User: I'd like to learn what makes a nanobody better against one particular target. These are the two sequences.
The target, a DUF4085 domain-containing protein from Oscillospiraceae: MKYFKKEYWEMMNSIDKNERNEAFEKWNNSVRKYSAEFEKASADLPEAFLKHYLNSQNFHDAIVTQINYMTIGDDKGKVDIGISTVENHYVITYLDVEKFLVDIPQDKHWLGGEMRWGYDEFEKVKGGLWEHRILTDGGEIQIIYKKLKIQ
The starting nanobody, 126 residues long: QVQLVESGGGLVQAGGSLRLSCAVSGRTLSLYIIGWFRQAPGKEREFVAGISWYTGTTYVADSAKGRFTISRDNAKNSVYLQMDSLKPEDTALYYCAALLLWASGFLYIPEAYAYWGQGTQVTVSS

Modelled complex:
């Protein structure tokens, strides 16, 4: 994560008021910086994705139901991320995937727990590619891809 | 950058009504929840109501439920707080504030709001 750092998110839940206030100050600074980048980048995101994304409050608190990676002819990567919002199910499909990293530490014990989408970041990168970084309560997901779909 | 300007405050008798307005300007307002907070003398700011700019979804604090209504007028770039059945304990400085959707999990927390207005005074006489 470049902006929405796990450490800030954890400190915002501290019992110490001074730690909370410092964390919110850092968080708000990151949010201002990222919102300016998102404003520019969102013009090039698919209209259907952006509509569902904004209608679902940027998927905040959505349940991550599945994470699938497969190769499709000519070694091109495809990633599907299934999510469940209060009202809907979606599958986010990433095509021409050049990087896929899932970092979910095994030291977490989620008795009956579900992986919740916290925050995410889109960035345009080299070669007409995109990076999508997702912070969950169970870990982080990073995807570098060319094309994005949602169903 | 978002700018917010409150108006419509004043003195009102208990049981009366008042409508607050928040004029909102800035780019990409679809990324914001607009919230109303209030601060009585010697107290911390507390959340009153909020509205998502894009969806129109509303949020109302328990202390205001059934008495206060939040609404939005996209053509006028304005958010309204209709306050009915006012009580002396509603006396406070009322602020309009903007929360980016990436902080929506902290709707009730004033420190999570990135932009603030100057406030408008509401005084409810007994």
Where does the nanobody sit, and what holds it there?

Reply: It sits mostly on helices of the target. Trp9, Met12, Phe24, Val31, Phe38 and Leu54 offer greasy surface, with polar or charged neighbours such as Asn28, Arg32, Glu39, Asn55 and Gln57. Three nanobody loops face this site. In CDR1, Arg27 forms a salt bridge with the target's Glu39, and Leu31 lies against Phe38. In CDR2, Tyr54 and Thr55 touch Leu54 and Asn55, while Tyr59 hydrogen-bonds to Gln57. CDR3 does most of the covering: Leu100 and Trp102 lie along Val31 and Ser35, with Trp102 also reaching Phe4, Tyr34 and Phe38, and Phe106, Ile109, Glu111 and Ala112 gather around Phe24.

Residues are numbered sequentially along each chain. The structures and binding effects discussed here are all model predictions, not laboratory findings. Each mutant is compared with the reference, meaning the best design so far.

User: Start with CDR2. What about T55L?

Reply: Thr55 rests against the target's Asn55. With leucine there, predicted binding is weaker, so the reference stays as it is. The model gives no dependable position for Leu55, so its contacts can't be read. A plausible reason is that a larger, greasy side chain suits a polar neighbour like Asn55 poorly.

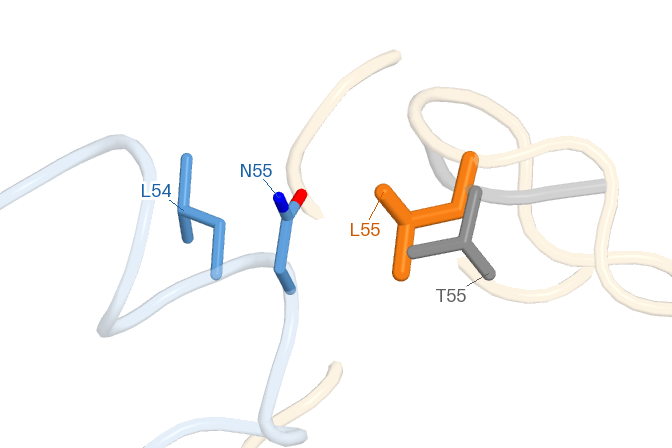
T55L in close-up, with the old side chain in gray, the new one in orange and the target's Leu54 and Asn55 in blue. These views use one predicted model apiece and draw its polar contacts as dashes; some don't hold up in repeat predictions, and the text doesn't count them.

User: Next, a double mutant: Y59N in CDR2 with I109F in CDR3. What do those positions do?

Reply: Tyr59 hydrogen-bonds to the target's Gln57, and Ile109 lies against Phe24. Predicted binding is essentially unchanged, and the reference is kept. Asn59 has no lasting contact with the target, whereas Phe109 still covers Phe24. Perhaps neither replacement matters much, or two small effects cancel; the pair can't tell us which.

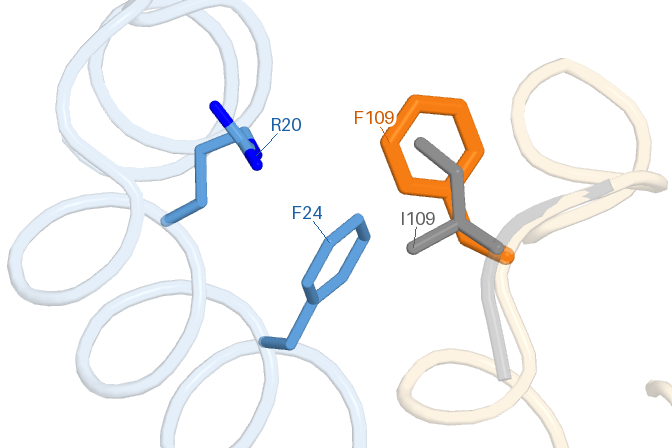
The I109F replacement, shown with the target's Arg20 and Phe24.

User: Glu111 is also near Phe24. How does E111F do?

Reply: Glu111 is an acidic CDR3 residue whose side chain lies against Phe24. This replacement is predicted to impair binding severely, and the reference does not change. Phe111 has no trustworthy modelled position. Two aromatic rings might seem a natural match, but the mutant gives up a negative charge and adds bulk, and either could be the cause.

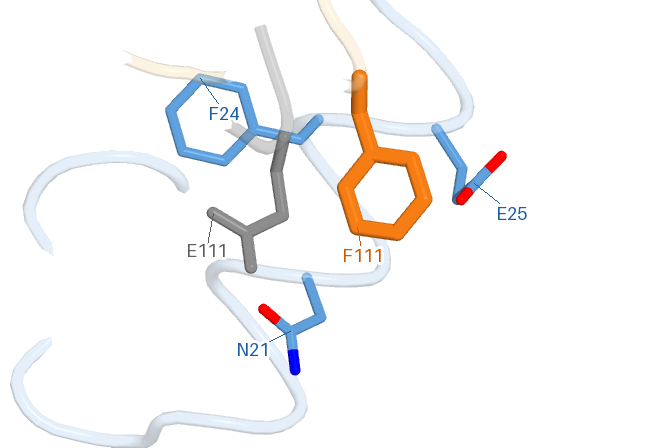
E111F beside the target's Asn21, Phe24 and Glu25.

User: What about L101H, also in CDR3?

Reply: Leu101 makes only light contact with the target's Leu54 and Asn58. Histidine in its place is predicted to impair binding, so leucine remains in the reference. Where His101 would settle is unclear from the model. The likely problem is polarity: histidine is less greasy than leucine and gives Leu54 a poorer partner.

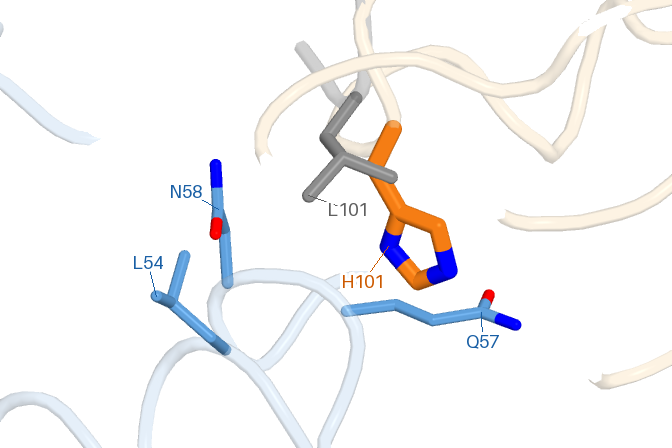
L101H, with the mutant laid onto the earlier design's pose, near the target's Leu54, Gln57 and Asn58.

User: And Y113T, further along CDR3?

Reply: Tyr113 has no lasting contact with the target. Even so, predicted binding is weaker with threonine, and the reference stands. Thr113 can't be placed with confidence either. The contacts don't explain this result. Tyr113 may help support the loop from within the nanobody, but that is a guess.

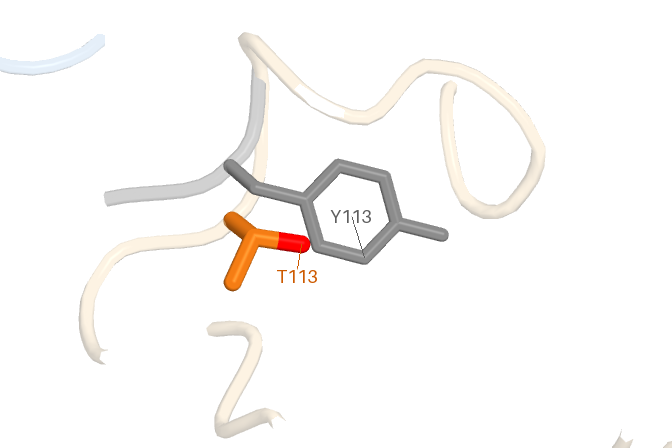
Y113T in close-up, where no target residue is near enough to be drawn.

User: Phe106 touches the target directly. What does F106R do?

Reply: Phe106 covers Met12 and Phe24, both greasy. The arginine mutant is predicted to bind more weakly, and Phe106 stays in the reference. The model does not settle on a position for Arg106. A positive charge probably fits badly where the neighbours are Met12 and Phe24.

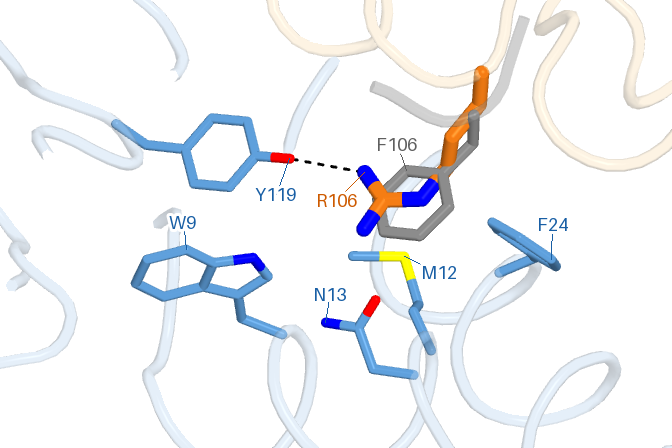
F106R among the target's Trp9, Met12, Asn13, Phe24 and Tyr119.

User: Now a pair in CDR3, A103L with E111Y. What is there beforehand?

Reply: Ala103 has no steady contact with the target, while Glu111 lies against Phe24. Predicted binding is much weaker for this double mutant, so neither replacement is kept. Neither new side chain has a reliable modelled position. The two changes can't be separated here, but the result agrees with E111F: in both mutants an aromatic residue takes the place of the acid.

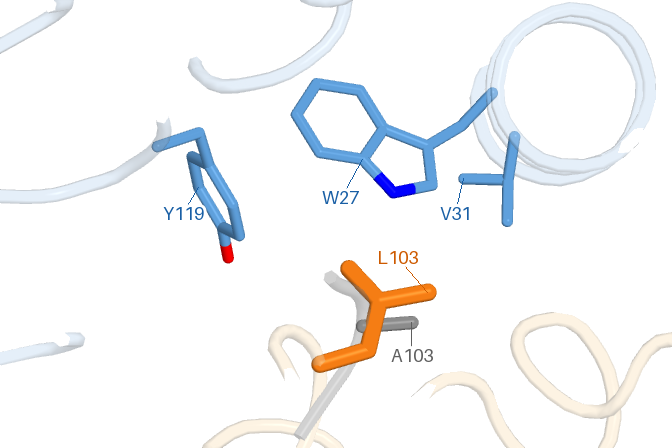
A103L, with the mutant laid onto the earlier design's pose, near the target's Trp27, Val31 and Tyr119.

User: What about A114Q, near the end of CDR3?

Reply: Ala114 makes no steady contact with the target. Glutamine here is predicted to improve binding greatly, and A114Q joins the reference. Gln114 hydrogen-bonds to the target's Asn28 and lies against Val31 and Arg32, while its backbone hydrogen-bonds to Arg32. The likely reason is that glutamine is longer than alanine and has a polar end, which suits polar neighbours.

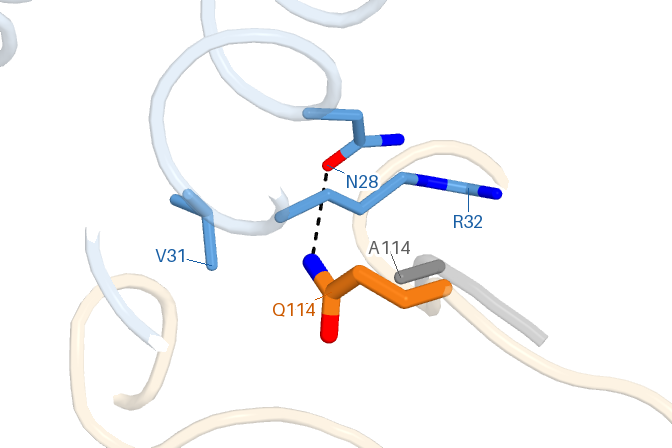
A114Q beside the target's Asn28, Val31 and Arg32.

User: With Gln114 in place, what does Y54R do in CDR2?

Reply: Tyr54 lies against the target's Leu54 and Asn55. Predicted binding is weaker with arginine, and the reference keeps Tyr54. Arg54 still covers Leu54 and gains a hydrogen bond to Asn55, so the local contacts look sound. Elsewhere, however, Gln114 loses its backbone hydrogen bond to Arg32 and its packing there. That loss may outweigh the gain.

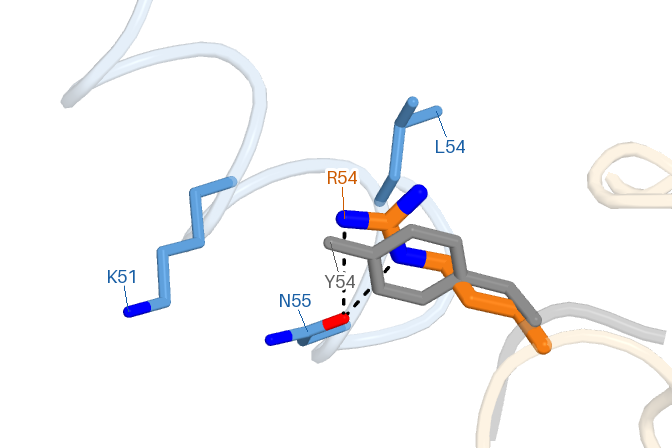
Y54R near the target's Lys51, Leu54 and Asn55.

User: Back to Phe106, this time with no side chain at all: F106G. What is at stake?

Reply: In this reference Phe106 covers the target's Met12, Asn13 and Phe24. Removing the ring is predicted to impair binding severely, so Phe106 is retained. Gly106 only grazes Phe24. Ala103 gains contact with Val31, but Glu111 comes away from Phe24, and Gln114 loses its hydrogen bonds to Asn28 and Arg32. Glycine can't replace the greasy cover, and the damage seems to spread to neighbouring contacts.

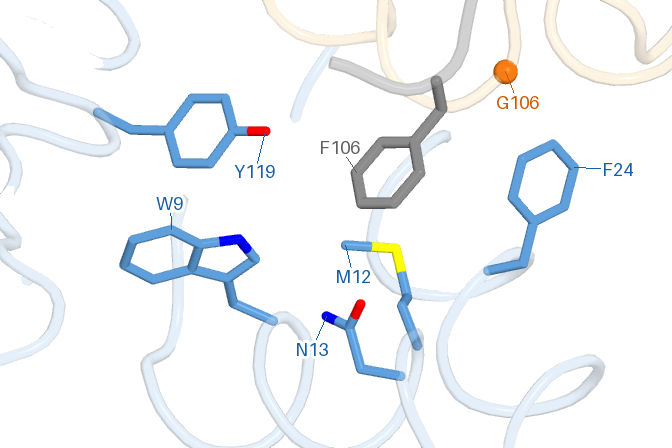
F106G against the reference that carries Gln114, with the target's Trp9, Met12, Asn13, Phe24 and Tyr119.

User: What if Y54R comes together with Y32N in CDR1?

Reply: Tyr32 has no steady contact with the target, and Tyr54 covers Leu54 and Asn55 as before. Predicted binding is stronger for this double mutant, and both replacements enter the reference. Asn32 hydrogen-bonds to Gln57, and Arg54 again covers Leu54 and hydrogen-bonds to Asn55. Leu29 gains Phe38 and Glu39, and Leu101 gains Gln57, while Thr28, Leu31 and Tyr59 each lose a contact.

Since Y54R alone is predicted to weaken binding, Asn32 makes the difference once Arg54 is present. Its small amide probably suits the polar Gln57. Y32N by itself is untested.

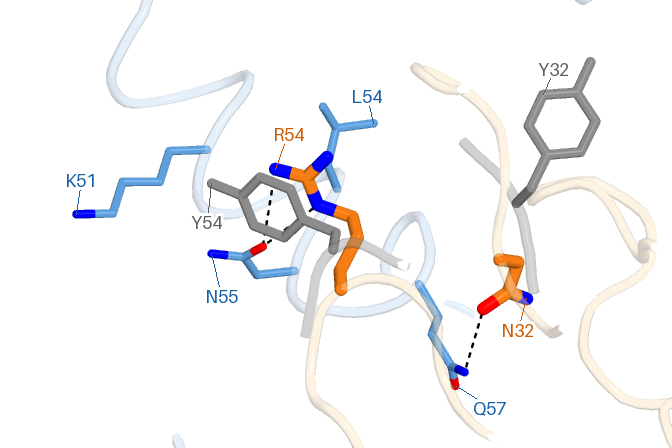
Y54R and Y32N together, with the target's Lys51, Leu54, Asn55 and Gln57.

User: Leu29 now touches the target. What about L29G with T55S?

Reply: Leu29 lies against Phe38 and Glu39, and Thr55 lightly touches the target's Asn55. The pair is predicted to impair binding, so the reference is unchanged. Gly29 has only a faint contact with Glu39, and Ser55 has none that lasts. Arg54 also loses its hydrogen bond to Asn55, and Leu101 its contact with Gln57. Loss of leucine's greasy side chain beside Phe38 is a reasonable suspect, but the serine could contribute too.

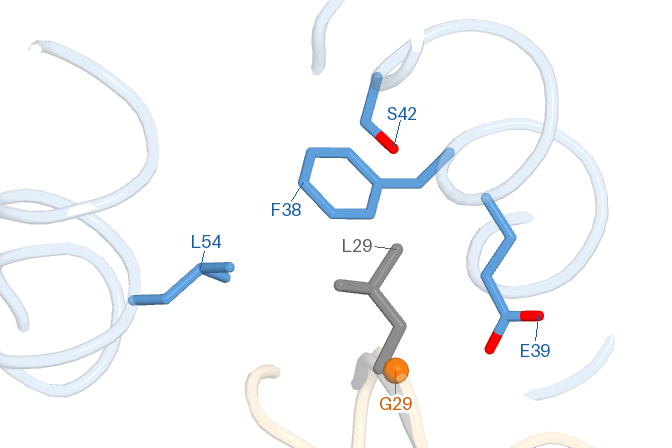
The L29G replacement, with the target's Phe38, Glu39, Ser42 and Leu54.

User: How does F106G fare in this newer reference, with Asn32 and Arg54?

Reply: Here Phe106 covers Trp9, Met12, Asn13 and Phe24. This time glycine is predicted to improve binding, and F106G is carried forward. Gly106 itself has no steady contact with the target. Ser104 instead moves against Met12 and Trp27, and Leu29 reaches Leu54. Some contacts go: Asn32 no longer packs against Gln57, Ser104 leaves His60 and Ile109 leaves Phe24.

So the same replacement has opposite predicted effects in two references. One likely reason is that, without the bulky ring, neighbouring residues can take over some of the surface. In this reference, Gln114's contacts are not among the losses.

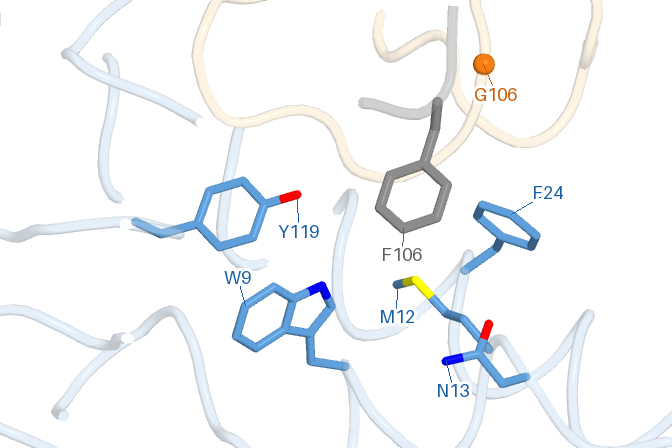
F106G in the reference with Asn32 and Arg54, with the target's Trp9, Met12, Asn13, Phe24 and Tyr119.

User: What about a tiny change, A112S in CDR3?

Reply: Ala112 lightly touches Phe24 and Asn28. Serine leaves predicted binding about where it was, and alanine stays in the reference. Ser112 makes the same light contacts. The two side chains are close in size, and the added hydroxyl finds no new partner.

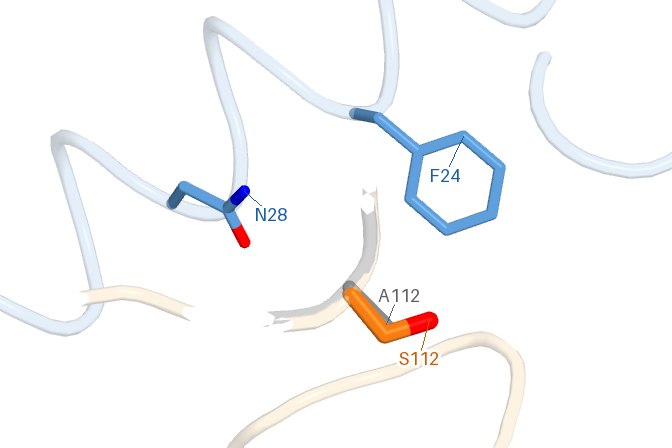
A112S near the target's Phe24 and Asn28.

User: And L101S?

Reply: Leu101 now lies against Gln57 and Asn58. Predicted binding is weaker with serine, so leucine is kept. Ser101 barely reaches Asn58, and the neighbouring Trp102 loses its hydrogen bond to Tyr53. As with L101H, a polar residue replaces a greasy one; serine is also smaller and covers less.

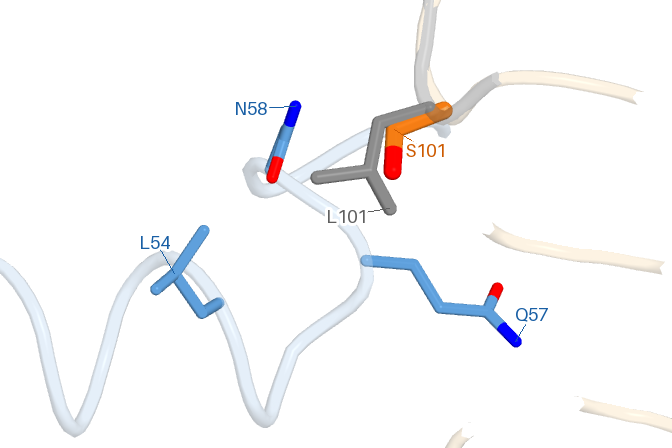
L101S with the target's Leu54, Gln57 and Asn58.

User: Trp102 seems to touch a great deal. What does W102L do?

Reply: Trp102 lies against Phe4, Val31, Tyr34, Ser35 and Phe38, hydrogen-bonds to Tyr53, and makes a backbone hydrogen bond to Trp27. Leucine is predicted to impair binding severely, and Trp102 stays. Leu102 keeps the backbone bond and touches Phe4, Tyr34, Asn58 and Tyr119, but it loses Val31, Ser35, Phe38 and the bond to Tyr53. Ser104 also loses its hydrogen bond to Tyr119. Leucine is greasy too, but it is smaller and has no polar group to bond with Tyr53.

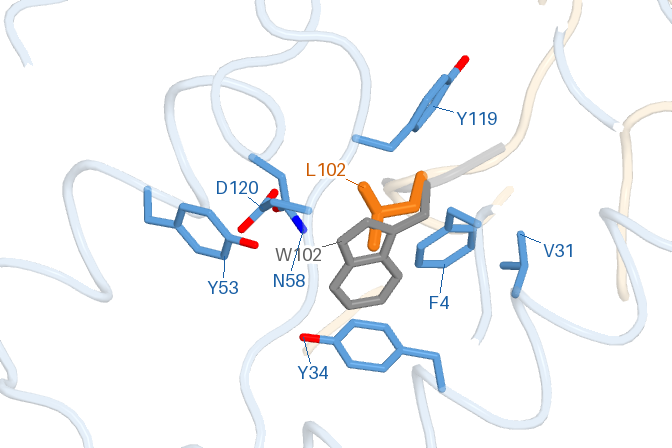
W102L among the target's Phe4, Val31, Tyr34, Tyr53, Asn58, Tyr119 and Asp120.

User: Which design is best overall, and what does this target want from a binder?

Reply: The best is the reference carrying Y32N, Y54R, F106G and A114Q, with much stronger predicted binding than the start.
The final nanobody: QVQLVESGGGLVQAGGSLRLSCAVSGRTLSLNIIGWFRQAPGKEREFVAGISWRTGTTYVADSAKGRFTISRDNAKNSVYLQMDSLKPEDTALYYCAALLLWASGGLYIPEAYQYWGQGTQVTVSS

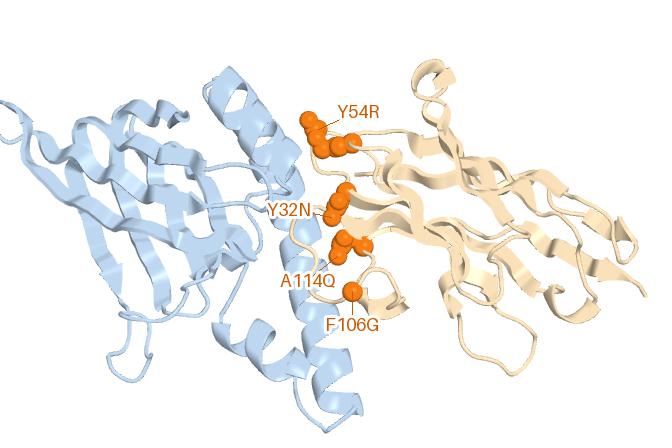
The whole final complex, with the target in pale blue, the nanobody in pale orange and the side chains that differ from the start as orange spheres.

The predictions favor a large aromatic at 102, where tryptophan combines broad greasy cover with a hydrogen bond to Tyr53. They favor a greasy residue at 101, since both polar replacements weaken predicted binding. At 114 they favor a long, polar side chain such as glutamine, facing Asn28 and Arg32.

At 111 they favor keeping the acid over an aromatic, although one of the two supporting mutants also changes Ala103. Asn32 and Arg54 are best treated as a pair that meets Gln57, Leu54 and Asn55, because Arg54 without Asn32 is predicted to weaken binding. Leucine at 29 looks useful against Phe38, but its only test includes a change at 55. Arg27, with its salt bridge to Glu39, and Leu100, against Val31, look worth keeping from their contacts alone; neither is varied.

Position 106 depends on its surroundings: glycine is favored with Asn32 and Arg54 present, phenylalanine without them, and arginine does poorly in the starting design. The predictions also advise against leucine at 55 and threonine at 113, the latter for reasons the contacts don't show. Serine at 112 makes little difference.

The broader lesson is to match greasy with greasy and polar with polar, and to retest a replacement when its neighbours change.